# A nanobody against an NlpC/P60 domain-containing protein

Target, an NlpC/P60 domain-containing protein from Hyphomicrobiales, numbered from its first residue: MPDRLSAWQLEAFSRLIGAPYDPENRAPGFHCWGAFCAAQEILGRAGFPEFVPDSMTNRARIAALTGHPERGRWREIAAPEHGCAVLMGRSSLPIHIGCWLAIDGGGVLHAVPGPGVVFETLSRLRLASWRCITFHLPV

Starting design, a nanobody, numbered sequentially from its first residue: QVQLVETGGGLVQPGGSLRLSCTASGFTLSKYGNTWYRQAPGKQRELVAVILKSIGEDNYTDSVRGRFTISRDNTKNMVYLQMNSLKPEDTAVYYCNVMGSDSWGQGTQVTVSS

Modelled complex:
């Protein structure tokens, strides 16, 4: 059942949603990679490598996301699946990452400067000018 | 992969308490989320308690919430499960692990019987 979460997972996601944004991923805050890893941990996946802080330039973030060693283990998929990585860019080069959750009609959990960790639909992401959105299964 | 050793199991009467310990060699437990699972005869292994690394919080399956407490001592590289108000349905082999690993130790038997 791709859209089912256990009661403890729902509680954990409810505590993650609303956490503050921190470009250095310092507790209690998250940057985009940190929120992605937290979501994966709640889903039972761990061991993702350390990542570059969100405070770095878009050029550095693009380099990190496209050249990340973990990317060699991910399989790109045409449509989102529960727990998949969602790479987001203003162009074809990604600068942002989130986690797809097949709940409430589906959406992306991600950390955003300002509101922090939020759960947003693809329609809302497109309104926020995320023009290139791709989906990847972490292994 | 890692070597994990569970200890502290035993026979206890209903309403009693036990504290399970998990030690690890070759790695640091606090780098990962920490879990306790249990497996009763003829049943699948089920999650009992977790410390989520990314959030720094503990959580529990509903049947043990309020009775069991997971905790960690980073200076000793140990994880614990304090089990209070034990019931016969808690009878199982208990396993500790780190989040994302499918490598399991031998576990420790907990038997709750009058």
């Amino acid at each position: 059942m791709p859209d089912r979460l256990s009661a403890w997972q729902l509680e954990a996601f409810s505590r993650l949603i609303g956490a503050p944004y921190d470009p250095e991923n310092r507790a209690p805050g998250f940057h985009c990679w940190g929120a992605f890893c937290a979501a994966q941990e709640i889903l039972g996946r761990a061991g993702f490598p350390e990542f570059v802080p969100d405070s770095m330039t878009n050029r550095a973030r693009i380099a990190a996301l496209t050249g990340h060693p973990e990317r060699g283990r991910w399989r790109e998929i045409a449509a989102p699946e529960h727990g998949c990585a969602v790479l987001m860019g203003r162009s074809s080069l990604p600068i942002h990452i989130g986690c797809w959750l097949a709940i409430d009609g589906g959406g992306v959990l991600h950390a955003v400067p300002g509101p922090g960790v939020v759960f947003e639909t693809l329609s809302r992401l497109r309104l926020a000018s995320w023009r290139c959105i791709t989906f990847h299964l972490p292994v | 992969q890692v070597q994990l050793v569970e200890t502290g199991g035993g026979l206890v009467q209903p309403g009693g308490s036990l504290r399970l310990s998990c030690t690890a060699s070759g790695f640091t437990l606090s780098k990962y989320g920490n879990t306790w699972y249990r497996q009763a005869p003829g049943k699948q292994r089920e999650l009992v308690a977790v410390i989520l690394k990314s959030i720094g919080e503990d959580n529990y399956t509903d049947s043990v919430r309020g009775r069991f407490t997971i905790s960690r001592d980073n200076t000793k590289n140990m994880v614990y499960l304090q089990m209070n108000s034990l019931k016969p349905e808690d009878t199982a082999v208990y396993y500790c692990n780190v989040m994302g690993s499918d490598s399991w130790g031998q576990g420790t038997q907990v038997t709750v019987s009058s």

Every structure and every binding outcome described here is computed, not measured in a laboratory.

## 1. Glutamate at position 58

What happens to the starting design with glutamate in place of Asp58, in the binder's CDR2?

The variant is predicted to bind more weakly, so Asp58 stays. In the starting design this aspartate only comes near the target's Arg15, without a firm contact. With glutamate, the model settles on no dependable placement of the binder, so the new contacts cannot be read. Both side chains are negatively charged, so the extra length of glutamate is a likelier cause than charge, though this is only an inference.

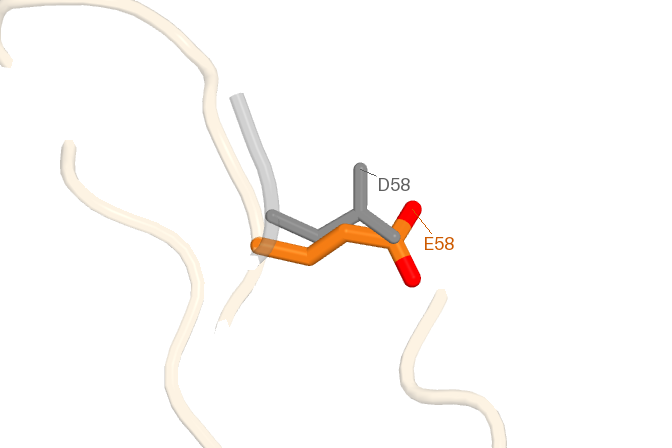
Glutamate (orange) in place of the binder's Asp58 (gray); the target is blue where drawn, but none of its residues is close enough to appear here. Dashes in these pictures mark polar contacts in a single prediction; some don't hold up in repeat predictions, and the text doesn't count them.

## 2. Lysine at position 54 and phenylalanine at position 99

How does the binder fare with lysine in place of Ser54, in CDR2, together with phenylalanine in place of Met99, in CDR3?

There is a predicted loss of affinity, and neither replacement is kept. Ser54 rests against the target's Ala38 and hydrogen-bonds to the target's Glu41 through both its backbone and its side chain. Met99 packs against Glu41 and Gly44 of the target. The variant has no reliable modelled placement, so the fate of these contacts is unknown. Both newcomers are larger than the residues they replace, and crowding may contribute. The trial cannot say which one does the harm.

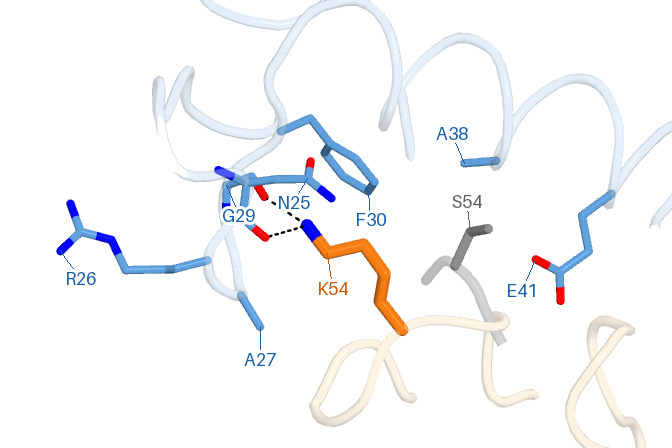
Lysine in place of the binder's Ser54, drawn with target residues including Phe30, Ala38 and Glu41.

## 3. Leucine at position 55 and aspartate at position 100

What do leucine in place of Ile55, in CDR2, and aspartate in place of Gly100, in CDR3, do as a pair?

The modelled interaction gets much stronger, and both replacements enter the best design so far. Ile55 packs on the target's Ile42, while Leu55 packs instead on Ala12, Leu16 and Phe30. Gly100 merely sits near Gly44 and Ala46. Asp100 packs on the target's Arg45 and Ala46, and its side chain hydrogen-bonds to the backbone of Ala46. A backbone hydrogen bond from the binder's Gly33 to Glu41 disappears. The new contacts plausibly outweigh that loss, but the pair's gain cannot be divided between its members.

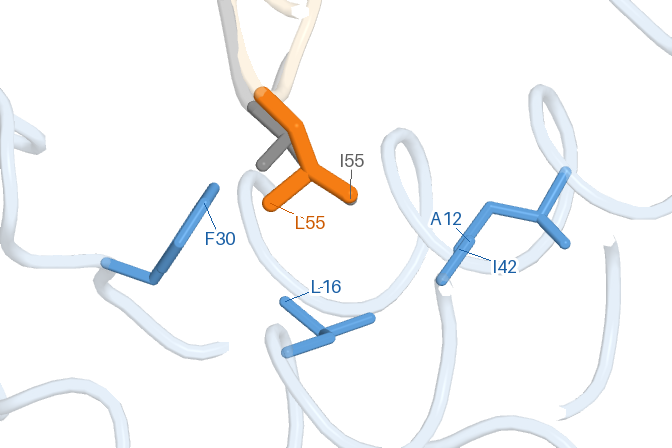
Leucine in place of the binder's Ile55, with the target's Ala12, Leu16, Phe30 and Ile42.

## 4. Phenylalanine at position 55 and asparagine at position 100

Can phenylalanine stand in place of Leu55 while asparagine stands in place of Asp100?

This pair is predicted to bind far more weakly, and the best design so far keeps Leu55 and Asp100. Leu55 packs on the target's Ala12, Leu16 and Phe30; Asp100 packs on Arg45 and Ala46 and hydrogen-bonds to the backbone of Ala46. The model finds no trustworthy placement for the variant, so nothing can be said about its own contacts. Asparagine lacks aspartate's negative charge, which may matter beside the positive Arg45, but the larger ring at position 55 arrives in the same trial.

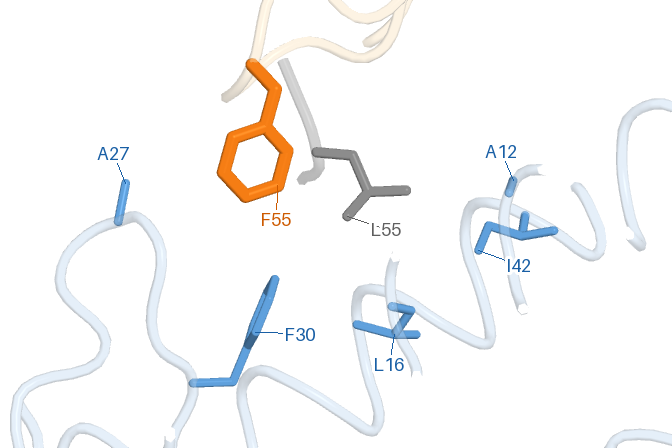
Phenylalanine in place of the binder's Leu55, laid onto the earlier design's pose, with the target's Ala12, Leu16, Ala27, Phe30 and Ile42.

## 5. Histidine at position 52 and tyrosine at position 100

What follows from histidine in place of Leu52, in CDR2, with tyrosine in place of Asp100, in CDR3?

A large predicted loss follows, and both replacements are dropped. Leu52 packs on the target's Trp8, Glu41 and Ile42, while Asp100 holds its contacts with Arg45 and Ala46. No dependable placement emerges for the variant. Histidine is more polar than leucine and probably suits the hydrophobic side chains of Trp8 and Ile42 less well. Tyrosine also removes a negative charge near Arg45, so the damage cannot be pinned on one position.

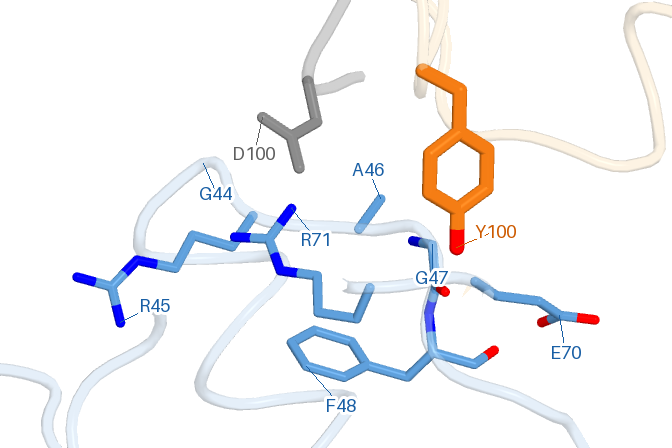
Tyrosine in place of the binder's Asp100, laid onto the earlier design's pose, with target residues including Gly44, Arg45 and Ala46.

## 6. Glycine at position 101

Does it matter if glycine takes the place of Ser101, next along CDR3?

Hardly: predicted binding is about the same, and the best design so far keeps its serine. Neither Ser101 nor Gly101 makes a steady contact with the target. Removing a small side chain that does not touch the target would be expected to change little.

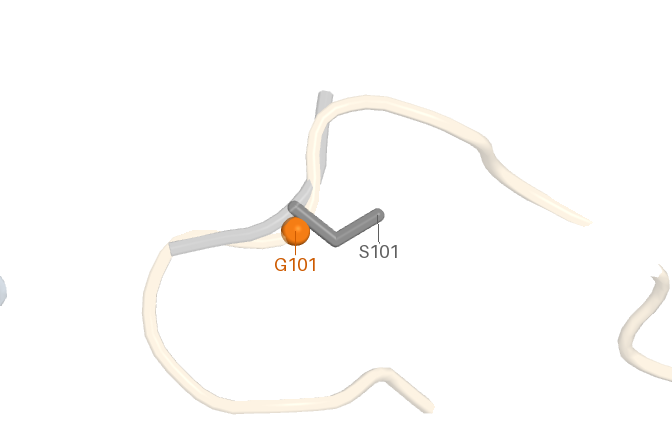
Glycine in place of the binder's Ser101, with no target residue close enough to be drawn.

## 7. Alanine at position 33 and tyrosine at position 100

How does the binder respond to alanine in place of Gly33, in CDR1, and tyrosine in place of Asp100, in CDR3?

The modelled interaction becomes far weaker, so Gly33 and Asp100 remain. Gly33 lies near the target's Glu41 without a firm contact, whereas Asp100 packs on Arg45 and Ala46 and hydrogen-bonds to the backbone of Ala46. Once more the variant's placement is too uncertain to interpret. Tyrosine cannot supply aspartate's negative charge beside Arg45, a plausible part of the loss, but the contribution of Ala33 remains unknown.

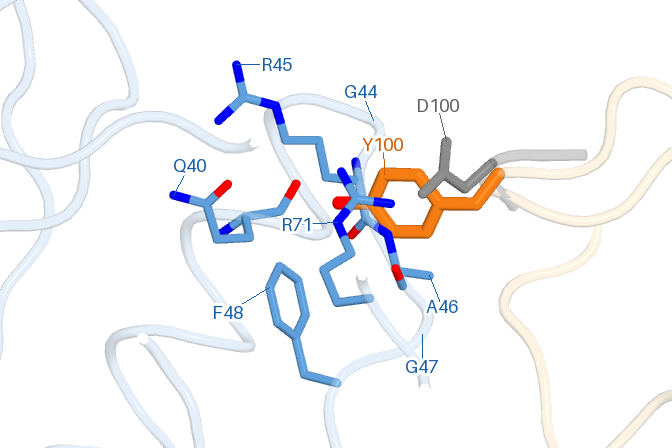
Tyrosine in place of the binder's Asp100, laid onto the earlier design's pose, with target residues including Gly44, Arg45 and Ala46.

## 8. Leucine at position 28 and isoleucine at position 99

What changes with leucine in place of Thr28, in CDR1, and isoleucine in place of Met99, in CDR3?

The variant is predicted to bind more tightly, and it becomes the best design so far with both replacements. Position 28 has no steady target contact before or after. Met99 packs on the target's Glu41, Gly44 and Ala46; Ile99 keeps Glu41 and Gly44 but gives up Ala46. The contacts therefore do not explain the gain, and the trial does not show which replacement brings it.

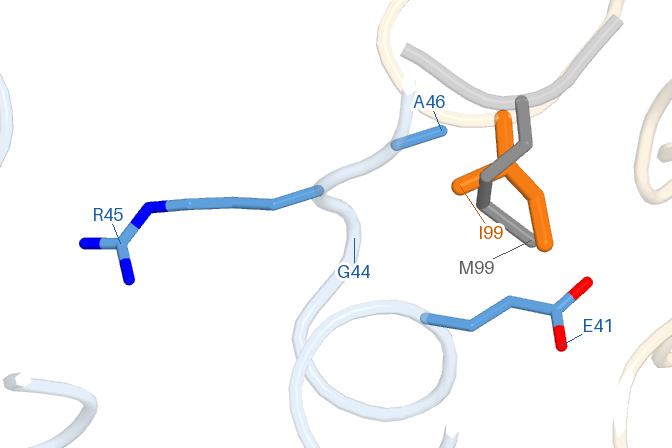
Isoleucine in place of the binder's Met99, with the target's Glu41, Gly44, Arg45 and Ala46.

## 9. Tyrosine at position 55 and valine at position 99

Is there room for tyrosine in place of Leu55, in CDR2, alongside valine in place of Ile99, in CDR3?

Predicted binding weakens, and the best design so far is unchanged. Leu55 packs on the target's Leu16 and Phe30. Tyr55 keeps both, adds Ala38, and hydrogen-bonds through its side chain to the backbone of Ala12. Val99 holds the same contacts as Ile99, with Glu41 and Gly44. Elsewhere, Gly33 regains its backbone hydrogen bond to Glu41, Glu57 packs on Arg15, and Arg65 forms a salt bridge with Glu11. Against these, Leu52 no longer packs on Trp8 and Asn59 loses its hydrogen bond to Glu11. The lost hydrophobic contact at Trp8 may count, but the contacts as a whole do not settle the matter.

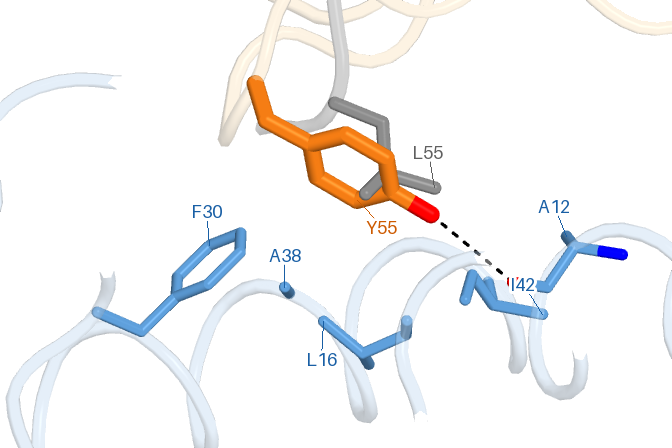
Tyrosine in place of the binder's Leu55, with the target's Ala12, Leu16, Phe30, Ala38 and Ile42.

## 10. Threonine at position 53 and serine at position 100

What is the effect of threonine in place of Lys53, in CDR2, and serine in place of Asp100, in CDR3?

The effect is a large predicted loss, and neither replacement is carried forward. Lys53 offers a backbone hydrogen bond to the target's Glu41 and a salt bridge with Glu50. Thr53 keeps the first but, being uncharged, cannot form the second. Asp100 gives up its packing on Arg45 and Ala46 and its hydrogen bond to the Ala46 backbone; Ser100 is merely near Gly44. The binder's Tyr32 gains packing on Ala46, while Ile99 loses Glu41. The missing charged and polar contacts probably explain much of the drop, but not which replacement costs more.

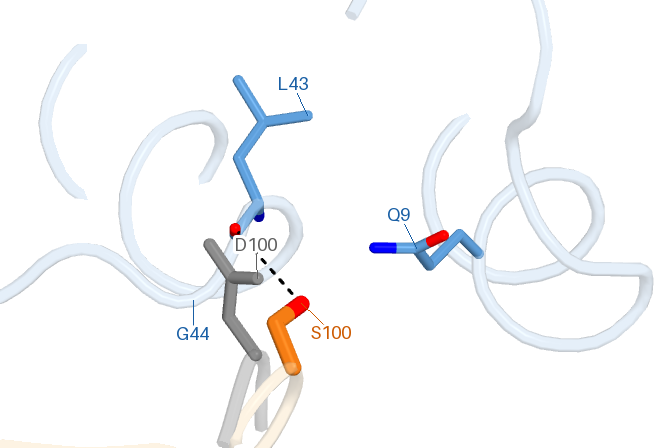
Serine in place of the binder's Asp100, with the old binder laid onto the new pose and the target's Gln9, Leu43 and Gly44.

## 11. Phenylalanine at position 29

Does phenylalanine in place of Leu29, in CDR1, alter binding?

No clear change is predicted, and Leu29 stays. Neither side chain has a steady contact with the target. That absence fits the flat result, since one hydrophobic residue replaces another away from the modelled interface.

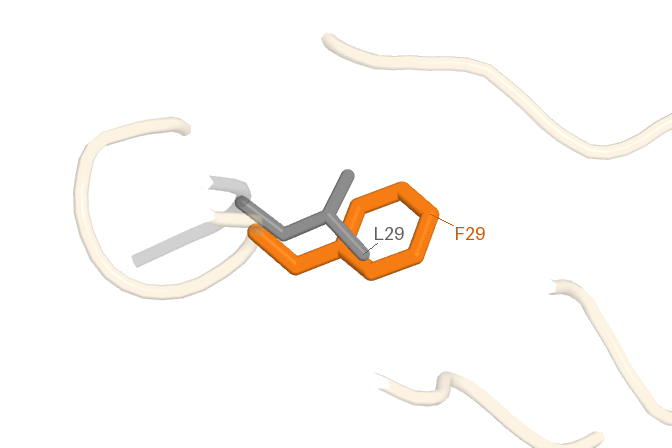
Phenylalanine in place of the binder's Leu29, with no target residue close enough to be drawn.

## 12. Asparagine at position 55 and lysine at position 57

What comes of asparagine in place of Leu55 and lysine in place of Glu57, both in CDR2?

This variant is predicted to bind far more weakly, and it is set aside. Leu55 packs on the target's Leu16 and Phe30, but Asn55 makes no steady contact. Glu57 forms a salt bridge with the target's Arg15, while Lys57 is only near it. Gly33 gains a backbone hydrogen bond to Glu41. A polar asparagine is probably a poor substitute for leucine beside hydrophobic residues, though lysine's positive charge near Arg15 may hurt as well.

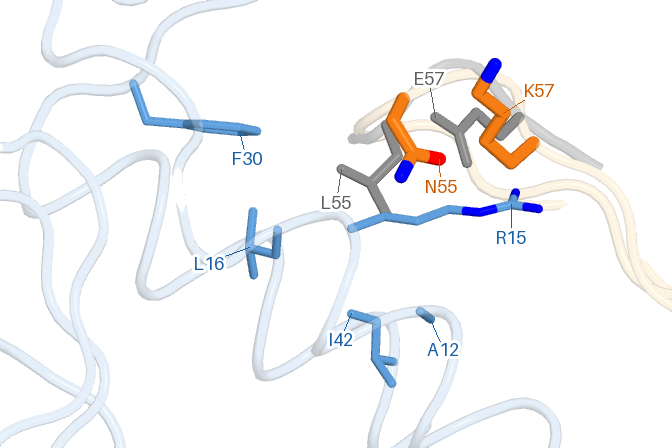
Asparagine in place of the binder's Leu55 and lysine in place of its Glu57, with the target's Ala12, Arg15, Leu16, Phe30 and Ile42.

## 13. Alanine at position 33 and lysine at position 55

How well does the design take alanine in place of Gly33, in CDR1, with lysine in place of Leu55, in CDR2?

Badly, according to the prediction: the loss is large, and the best design so far stands. Gly33 is near the target's Glu41, and Leu55 packs on Leu16 and Phe30. The variant's placement is not modelled with confidence, so its contacts stay unknown. A charged lysine is likely to be unwelcome among hydrophobic side chains, but Ala33 may share the blame.

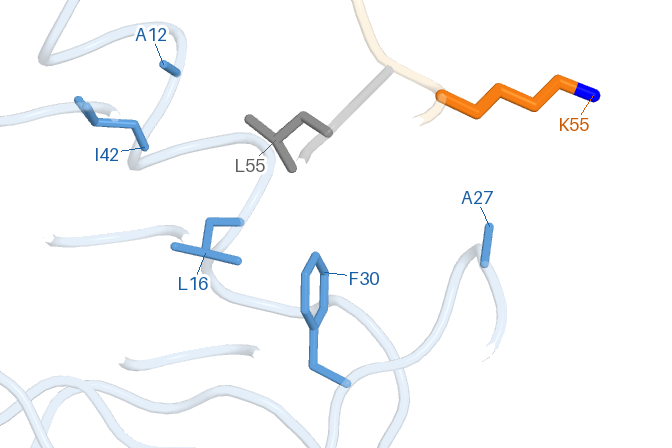
Lysine in place of the binder's Leu55, laid onto the earlier design's pose, with the target's Ala12, Leu16, Ala27, Phe30 and Ile42.

## 14. Alanine at position 54 and asparagine at position 100

Are alanine in place of Ser54, in CDR2, and asparagine in place of Asp100, in CDR3, close enough substitutes?

The modelled interaction gets far weaker, so both original residues stay. Ala54 still packs on the target's Ala38 and keeps the backbone hydrogen bond to Glu41, but loses the one made by serine's side chain. Asn100 retains all of Asp100's listed contacts: packing on Arg45 and Ala46, and the hydrogen bond to the Ala46 backbone. Elsewhere, Glu57 packs on Arg15 and Arg65 gains a salt bridge with Glu11, while Asn59 loses its hydrogen bond to Glu11. The likely costs are serine's lost hydrogen bond and aspartate's lost charge near Arg45, in unknown proportion.

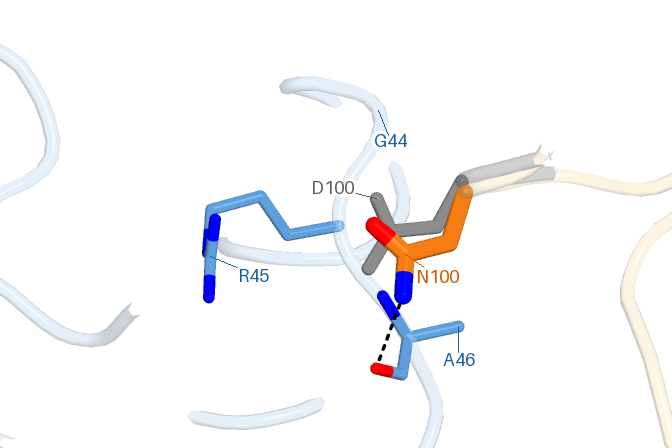
Asparagine in place of the binder's Asp100, with the target's Gly44, Arg45 and Ala46.

## 15. Threonine at position 57

What does threonine in place of Glu57, in CDR2, do on its own?

It brings a predicted gain, and Thr57 joins the best design so far. Glu57 has a salt bridge with the target's Arg15; Thr57 is only close to that residue. The binder's Arg65 gains a salt bridge with Glu11, and Asn59 loses its hydrogen bond to the same glutamate. The new salt bridge may offset the lost one, but the contacts do not clearly explain a net improvement.

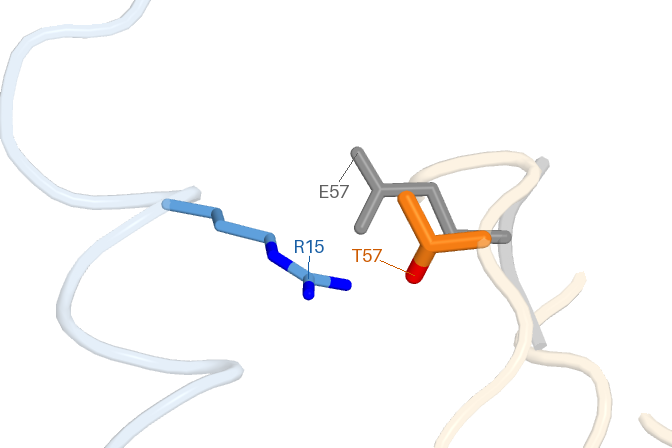
Threonine in place of the binder's Glu57, with the target's Arg15.

## 16. Isoleucine at position 55 and valine at position 59

Where do isoleucine in place of Leu55 and valine in place of Asn59, both in CDR2, leave the binder?

They leave it with weaker predicted binding, and neither is adopted. Leu55 packs on the target's Ala12, Leu16 and Phe30; Ile55 packs on Ile42 instead. Val59 keeps Asn59's packing on Trp8 and adds Glu11. Arg15 also receives hydrogen bonds from the side chain of Thr57 and the backbone of Asp58. Losing leucine's three hydrophobic partners is a plausible reason for the decline, although Val59 has not been separated from it.

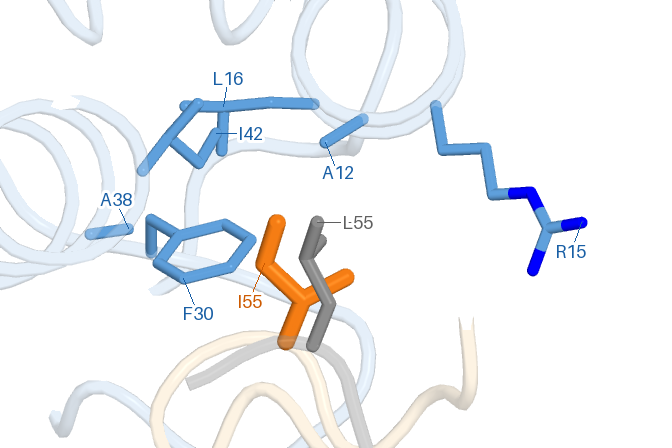
Isoleucine in place of the binder's Leu55, with target residues including Ala12, Leu16, Phe30 and Ile42.

## The overall best design

The best design overall is the one reached with Thr57. It differs from the start by Leu28, Leu55, Thr57, Ile99 and Asp100, and is predicted to bind far more tightly.

Final design: QVQLVETGGGLVQPGGSLRLSCTASGFLLSKYGNTWYRQAPGKQRELVAVILKSLGTDNYTDSVRGRFTISRDNTKNMVYLQMNSLKPEDTAVYYCNVIDSDSWGQGTQVTVSS

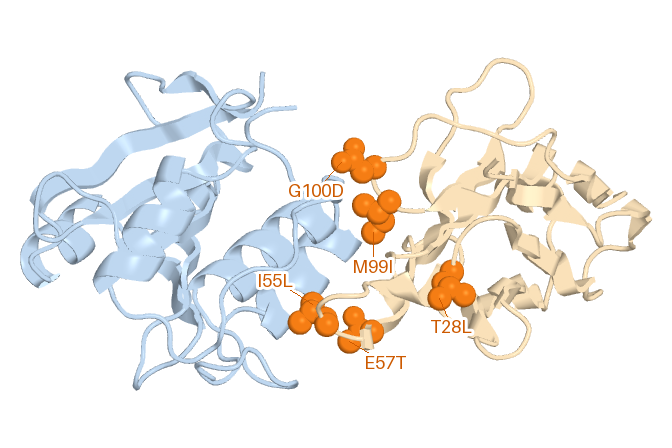
The whole final complex, with the target in pale blue, the binder in pale orange, and the side chains that differ from the start as orange spheres.

## What this target wants from a binder

The predictions favor a hydrophobic centre. The binder's Leu47, Val50 and Leu52 pack on the target's Trp8, and Leu55 fills the area around Ala12, Leu16 and Phe30. At position 55, leucine is favored over isoleucine, phenylalanine, tyrosine, asparagine and lysine, although each comparison includes a second replacement. Histidine at position 52 is also best avoided, with the same caution.

At position 100, the predictions favor aspartate. Designs with asparagine, serine or tyrosine there all fare much worse, always with a companion replacement. Asparagine can keep the same listed contacts, which hints that negative charge near the target's Arg45 matters.

Around the target's Glu41, a small serine at position 54 that can hydrogen-bond looks preferable to alanine or lysine, and the backbone of Lys53 adds another hydrogen bond. A compact hydrophobic residue, isoleucine, serves at position 99. Glycine at position 33 is the safer choice, since both designs with alanine there lose heavily, though never from alanine alone.

Near Arg15, threonine at position 57 is favored over glutamate, a cleanly isolated result, so a salt bridge is not always worth keeping. Lysine there is risky, and Asp58 should not be lengthened to glutamate. Arg65 suits the acidic Glu11, while the binder's Asp62 sits near that glutamate with a like charge, a possible weakness that remains unexplored. Positions 29 and 101, away from the contacts, tolerate the replacements tried and offer little to gain from them.